# Fitting a nanobody to the strand edge of GlpE

An exposed strand edge poses a mixed chemical problem: a binder has to pair with its backbone while accommodating the oily and charged side chains around it. The target here was such a surface on the thiosulfate sulfurtransferase GlpE from Clostridia, and the binder was a nanobody. All structures and outcomes below were computed, and none was measured in an assay.

Target sequence: MFQIETISAKMLDYYVERSDAVIIDLRDPAAYRRGHVRNAVNIPYRELEEYLEKKQDQKYHFPKDKLLIFYCDRGGASMQAARSLARQGCRTRSVIGGFAAYRGRNLVRG

Starting nanobody: DVQLQESGGGLVQAGGSLRLSCAASGSISSLESMGWWRQAPGKEREFVARIYSEDIWVLADSVKGRFTISIDSAENTLALQMNRLKPEDTAVYYCFARGSGNYWGQGTQVTVSS

Backbone model:
Amino acid sequence: MFQIETISAKMLDYYVERSDAVIIDLRDPAAYRRGHVRNAVNIPYRELEEYLEKKQDQKYHFPKDKLLIFYCDRGGASMQAARSLARQGCRTRSVIGGFAAYRGRNLVRG
Amino acid sequence: DVQLQESGGGLVQAGGSLRLSCAASGSISSLESMGWWRQAPGKEREFVARIYSEDIWVLADSVKGRFTISIDSAENTLALQMNRLKPEDTAVYYCFARGSGNYWGQGTQVTVSS
């Protein structure tokens, strides 16, 4: 069983500007638009889940040379995504407490 | 509102290559992903590729290894490089974008002759 590393929501501000990390927001598009961490890429978990469960005849490409940092609302879906992609060779982190715990300076809308 | 305009379609022999482009304009800062779908005569529209960022994309199995999707964020232009084309790739190719709504281009014809 993989041990998935986690990070606190406070650490998100450190990664926003780093070129060696990608922050991925797993919430639905409406939630993302109402507020998200700046530079986060929105991939709704519903879309990603089908790929992770091998239920679609599609292949996602994720970078192996960057840290993938997943967050959702409260942390559950992000743990599943981080675990699955770590098994595929990616370096992953899950944000403890999800977006609900984020109180940093990089909150944006749109 | 987002406007999508495809270009680059045409007639090509089997084994050849084409590059499709899709220029996005309007309220594009709200877009979350872009992609390509295609529709052959008498068939349902089918997924080809989607891109979320320069680092994250997905391809349909039928085109992986032959097609490459990319985005030029400075020009807000989506591209689909199509190599090793087969007659089965003949279709109208539609640019698609998801944001505050779903947006479709008008399509560009790709015809691959044997």
């Amino acid at each position: 069983m993989f041990q998935i590393e986690t990070i606190s929501a406070k650490m998100l501000d450190y990664y926003v500007e780093r070129s060696d990390a990608v922050i991925i927001d797993l919430r639905d598009p409406a939630a993302y638009r109402r507020g998200h961490v700046r530079n986060a890429v929105n991939i709704p978990y519903r879309e990603l889940e089908e790929y992770l469960e091998k239920k679609q005849d599609q292949k996602y490409h994720f970078p192996k040379d960057k840290l993938l940092i997943f967050y959702c609302d409260r942390g559950g879906a992000s743990m599943q995504a981080a675990r699955s992609l770590a098994r595929q060779g990616c370096r992953t982190r899950s944000v403890i407490g999800g977006f609900a715990a984020y109180r940093g300076r990089n909150l944006v809308r749109g | 509102d987002v406007q999508l305009q495809e270009s680059g379609g045409g007639l090509v022999q089997a084994g050849g290559s084409l590059r499709l482009s899709c220029a996005a304009s309007g309220s594009i800062s709200s877009l979350e992903s872009m992609g390509w779908w295609r529709q052959a005569p008498g068939k349902e529209r089918e997924f080809v590729a989607r891109i979320y960022s320069e680092d994250i994309w997905v391809l349909a199995d039928s085109v992986k290894g032959r097609f490459t999707i990319s985005i030029d964020s400075a020009e807000n232009t989506l591209a689909l490089q199509m190599n090793r084309l087969k007659p089965e790739d003949t279709a109208v190719y539609y640019c698609f974008a998801r944001g505050s709504g779903n947006y479709w281009g008008q399509g560009t014809q790709v015809t691959v002759s044997s």

Numbering runs sequentially along each chain, without an antibody scheme. Every change was made in the binder, and each variant was compared with the baseline, the best design up to that point.

At the start, the binder's CDR2 residues Trp57 and Leu59 paired through their backbones with the target's His61 and Lys59. CDR1 and CDR3 reached toward a helical patch bearing the target's Arg33 and Glu47.

## The charged rim

The first variant was Asp55Ser/Gly99Leu. Asp55, in CDR2, had lain against the target's Pro63 and formed a salt bridge with its Lys66, while Gly99, in CDR3, had made a backbone hydrogen bond to target Arg33. The pair ranked worse. Leu99 kept that bond, but Ser55 touched only Pro63, so losing Lys66 may have contributed.

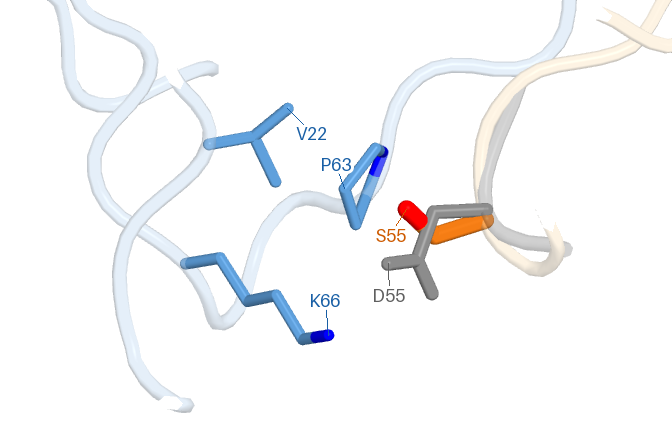
Asp55Ser near target Pro63 and Lys66, with the old side chain gray, the new one orange and target residues blue. Throughout, dashed lines are the polar contacts of just the one model drawn; only those that persist from model to model count as bonds in the text.

In Glu32Asp/Arg50Asn, the original CDR1 glutamate had rested on target Pro29 and paired with Arg33, and the CDR2 arginine had only grazed target Glu47. This variant came out ahead in the prediction and became the baseline. The shorter Asp32 kept the salt bridge and settled against target Tyr32, while Asn50 made no lasting contact. The binder's Arg98 gained hydrogen bonds to target Asn42, suggesting a better seat for CDR3, though neither change could be credited alone.

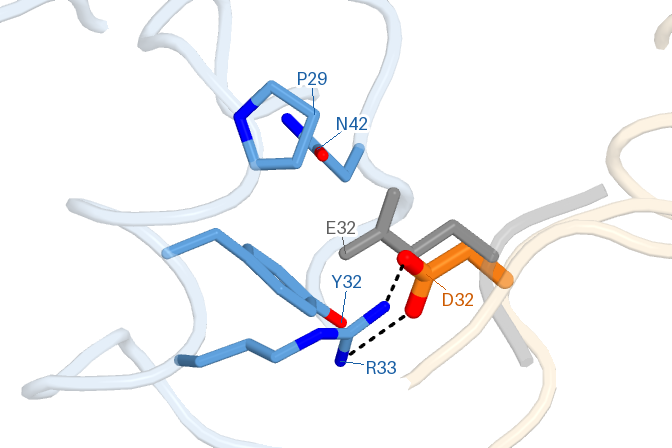
Glu32Asp with target Pro29, Tyr32, Arg33 and Asn42.

## CDR2 along the strand edge

Asp55Phe/Val58Ala replaced the partner of target Lys66 and a valine that had lain on target Lys59 and Tyr60. The ranking was essentially unchanged, and the baseline stayed. Phe55 leaned on target Pro63 and Lys66, perhaps making up for the lost salt bridge, and Ala58 still reached Tyr60.

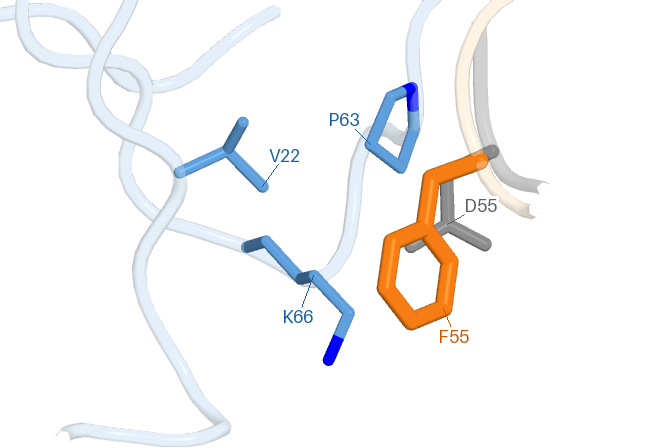
Asp55Phe beside target Val22, Pro63 and Lys66.

Next came Ile56Glu/Leu59Arg. Ile56 had nestled among the target's Ile24, Ile43 and Phe62, and Leu59 had paired with the backbone of target Lys59. The variant ranked far worse, with no reliable binding pose. Burying a carboxylate among oily side chains was probably costly, although the arginine could also have interfered.

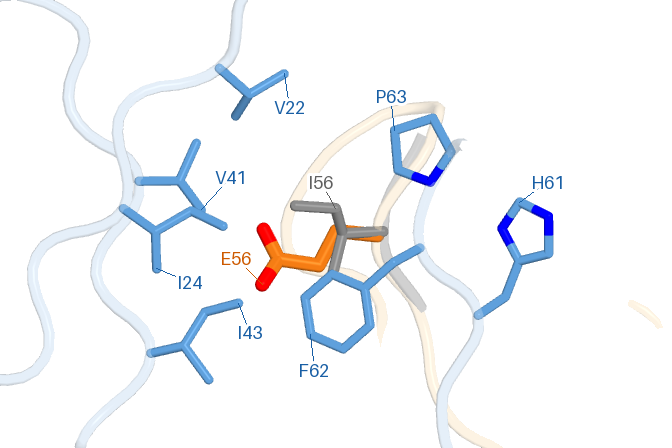
Ile56Glu, laid onto the earlier design's pose, among target Ile24, Ile43 and Phe62.

Asn50Lys/Val58Ala altered an asparagine with no stable partner and the valine over target Lys59 and Tyr60. It ranked better, and both changes were carried forward. Lys50 formed a salt bridge with target Glu47, hydrogen-bonded to Gln58 and Tyr60, and lay against Tyr60, which Ala58 also touched. The lysine's network was the likelier source of the gain, but the smaller alanine may have made room for it.

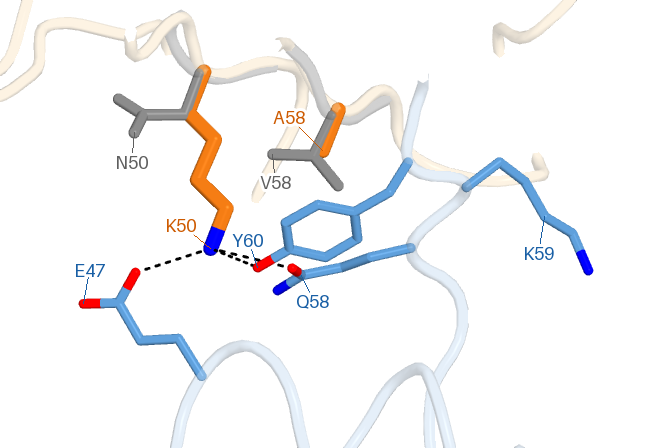
Asn50Lys/Val58Ala with target Glu47, Gln58, Lys59 and Tyr60.

Lys50Asp/Leu59Ala changed that networked lysine along with the leucine paired to the target strand. It fell far behind in the prediction, and no convincing pose emerged. An aspartate facing target Glu47 would plausibly turn attraction into repulsion; the alanine's share was unknown.

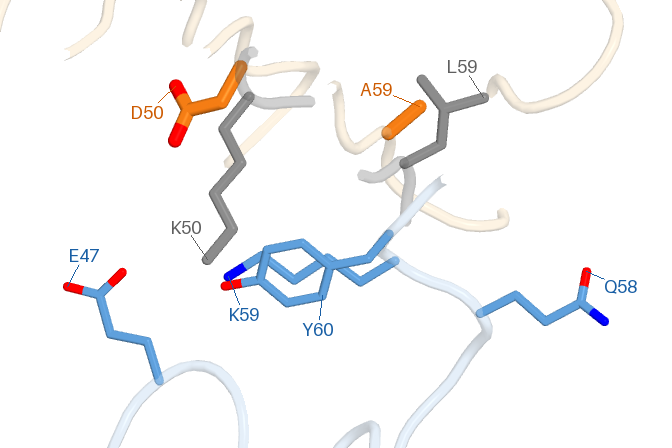
Lys50Asp/Leu59Ala near target Glu47, Gln58, Lys59 and Tyr60.

With Asp55Val/Ala58Pro, the residues replaced had contacted target Pro63 and Lys66, and target Tyr60, respectively. The result ranked far worse and could not be placed with confidence. Proline restricts the backbone and may have distorted the pairing strand, while valine could not supply the salt bridge.

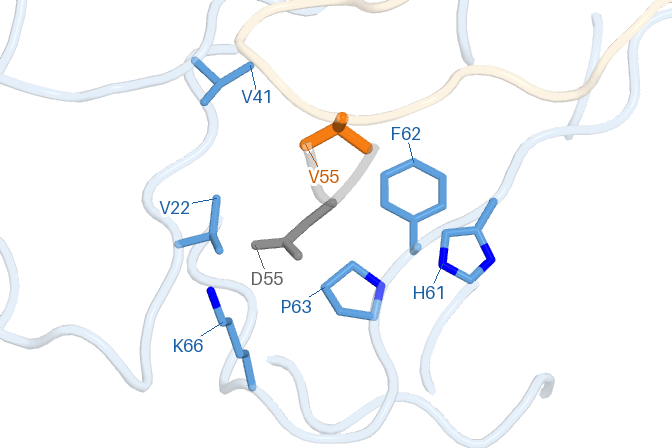
Asp55Val, laid onto the earlier design's pose, near target Pro63 and Lys66.

## The hydrophobic patch and CDR3

Ile56Leu/Arg98Trp combined a change in the target's Ile24, Ile43 and Phe62 patch with one in CDR3. There, Arg98 had lain against target Pro29 and Pro44, hydrogen-bonded to the side chain and backbone of Asn42, and paired with Glu47. This variant ranked far worse, without a dependable pose. Tryptophan could not reproduce that charged network, though leucine's different branching may also have mattered.

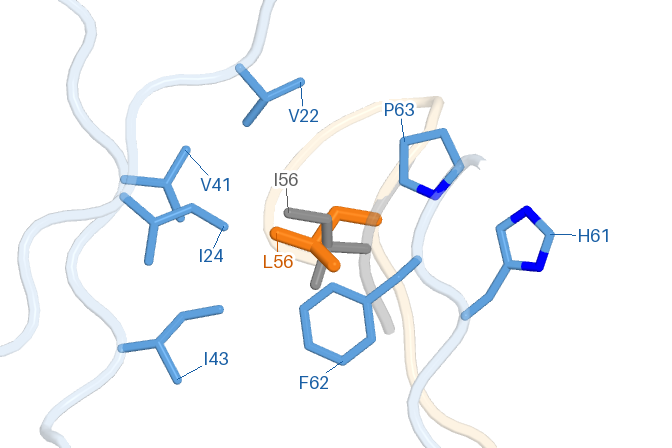
Ile56Leu among target Ile24, Ile43 and Phe62.

Ser30Glu/Arg98Trp replaced the same arginine and a CDR1 serine whose backbone had bonded to target Arg33. It came out far behind in the prediction. Glu30 only brushed Arg33, Trp98 found no stable partner, and the binder's Lys50 lost target Tyr60. As the change shared with the previous variant, Arg98Trp was the stronger suspect.

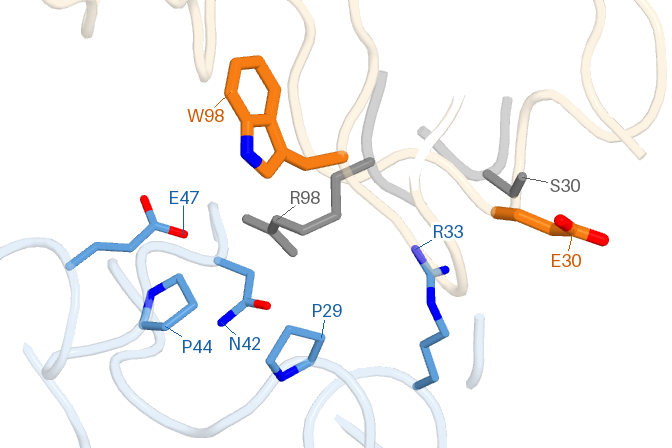
Ser30Glu/Arg98Trp with target Pro29, Arg33, Asn42, Pro44 and Glu47.

## The flanks of the site

Lys50Arg/Asp55Phe exchanged the lysine linking target Glu47, Gln58 and Tyr60, and the aspartate paired with target Lys66. The ranking was worse. Arg50 kept only the Glu47 salt bridge, and Phe55 again rested on Pro63 and Lys66. Since Phe55 had appeared in a neutral variant, the bulkier arginine's poorer fit seemed the likelier cause.

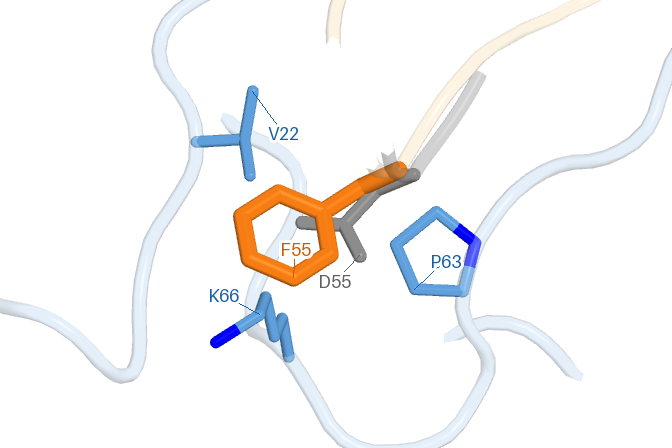
Asp55Phe with target Val22, Pro63 and Lys66.

Ser29Leu changed a CDR1 residue that had made no lasting target contact. It ranked better and became the baseline. Leu29 had no stable partner either, while the binder's Ser30 lost its bond to target Arg33 and its Asp32 left target Asn42. The contacts did not explain the gain.

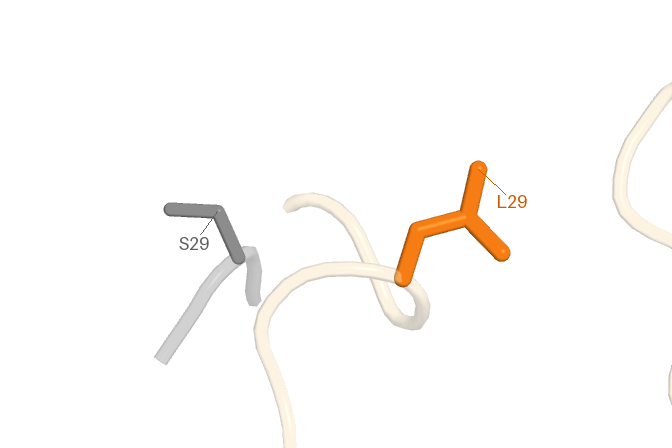
Ser29Leu, with the old binder laid onto the new pose and no target residue close enough to draw.

Ser53Asn involved a CDR2 serine that had skimmed target Val41. The variant ranked about level and was not kept. Asn53 only grazed target Val22 and Val41, apparently too lightly to matter.

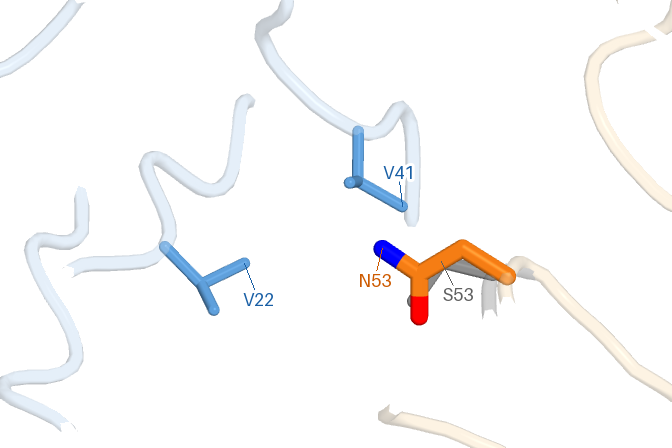
Ser53Asn near target Val22 and Val41.

## Around the target's Tyr60 and His61

In Lys50Phe/Trp57Gln, the lysine had held target Glu47, Gln58 and Tyr60, and the tryptophan had both lain against target His61 and bonded to its backbone. The pair ranked far worse. Phe50 made no sustained contact, and Gln57 retained only the backbone bond. Either side-chain loss could have been responsible.

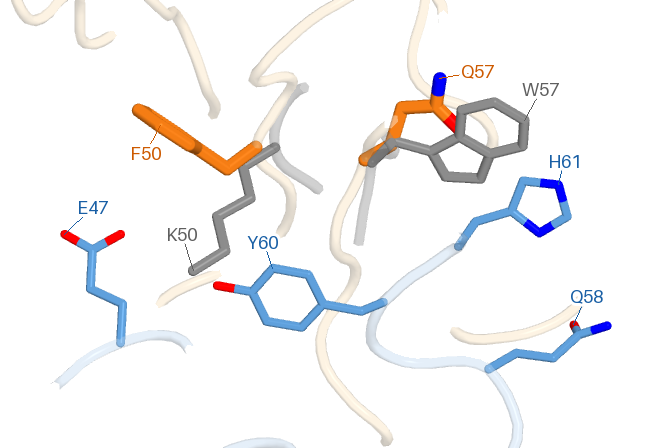
Lys50Phe/Trp57Gln with target Glu47, Gln58, Tyr60 and His61.

Tyr52Trp/Leu59Thr changed the strand-pairing leucine and a CDR2 tyrosine that had pressed on target Ile43 and Tyr60 while hydrogen-bonding to Glu47 and Tyr60. It came out behind in the prediction. Thr59 preserved the pairing, and Trp52 covered target Val41, Ile43 and Tyr60. The tyrosine's hydrogen bonds were gone, however, which may explain the drop.

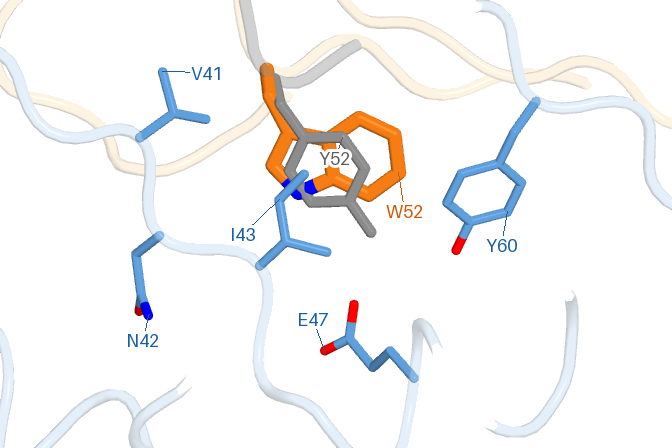
Tyr52Trp with target Val41, Ile43, Glu47 and Tyr60.

Tyr52Gln altered only that tyrosine, with its contacts to target Ile43, Glu47 and Tyr60. It ranked far worse. Gln52 touched only target Val41, and the binder's Lys50 lost its bond to target Gln58, as it had alongside Trp52. Polarity alone apparently could not replace a ring carrying a well-placed hydroxyl.

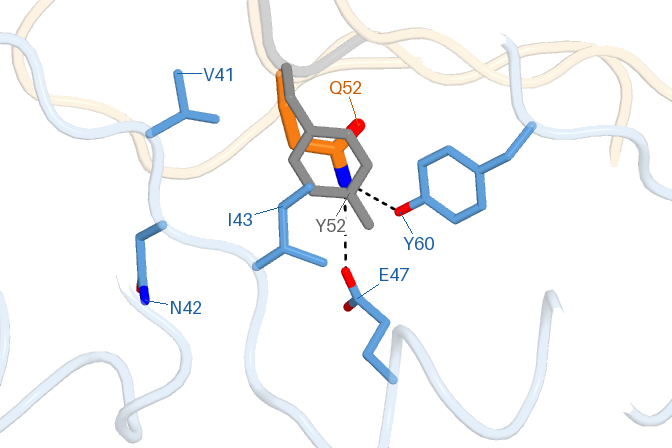
Tyr52Gln with target Val41, Ile43, Glu47 and Tyr60.

Tyr52Met/Arg98Leu replaced two residues that had both bonded to target Glu47. The prediction put it far behind. Met52 lay on target Val41 and Tyr60 without hydrogen bonds, and Leu98 had no persistent contact. Both polar losses probably contributed.

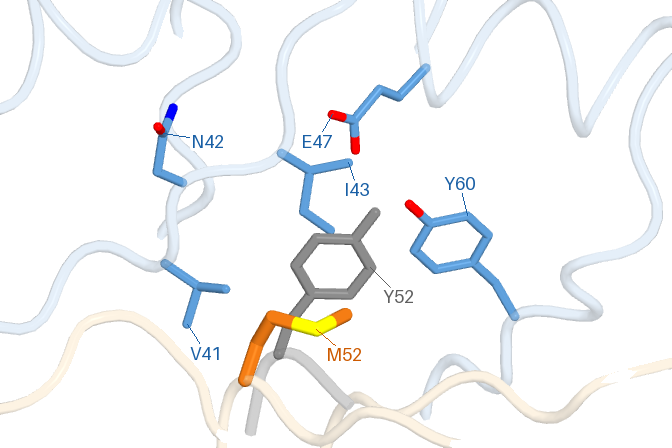
Tyr52Met with target Val41, Ile43, Glu47 and Tyr60.

## What this surface asks of a binder

The best design carried Ser29Leu/Glu32Asp/Arg50Lys/Val58Ala. It ranked far better than the start, with a confidently predicted interface.

Final nanobody: DVQLQESGGGLVQAGGSLRLSCAASGSILSLDSMGWWRQAPGKEREFVAKIYSEDIWALADSVKGRFTISIDSAENTLALQMNRLKPEDTAVYYCFARGSGNYWGQGTQVTVSS

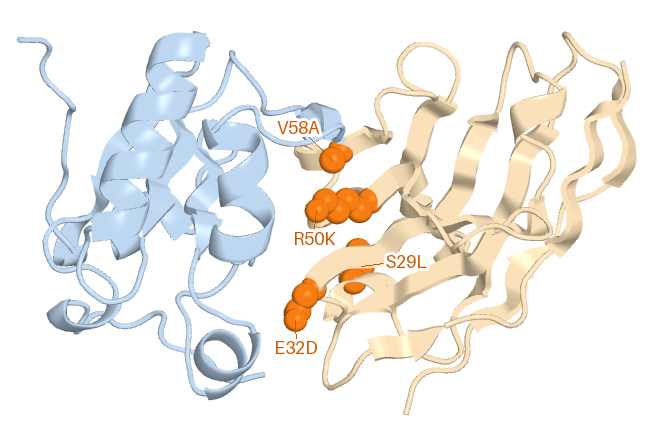
The final complex, target pale blue and binder pale orange, with side chains that differ from the start as orange spheres.

The predictions favored surrounding the target's Glu47 with three binder side chains: lysine at 50, which also reached target Gln58 and Tyr60; tyrosine at 52, offering both ring and hydroxyl; and arginine at 98, which also held target Asn42. Only the tyrosine among these was changed on its own.

Along the edge, they favored intact backbone pairing through binder positions 57 and 59, isoleucine at 56 in the hydrophobic patch, tryptophan at 57 against target His61, and room-saving alanine at 58. Aspartates at binder positions 32 and 55 complemented target Arg33 and Lys66, though 55 appeared more tolerant. Leucine at 29 was preferred for unclear reasons.

The changes to avoid, mostly inferred from paired variants, were an acid at 50 or 56, proline within the pairing strand, and hydrophobic replacements for the side chains that engaged target Glu47.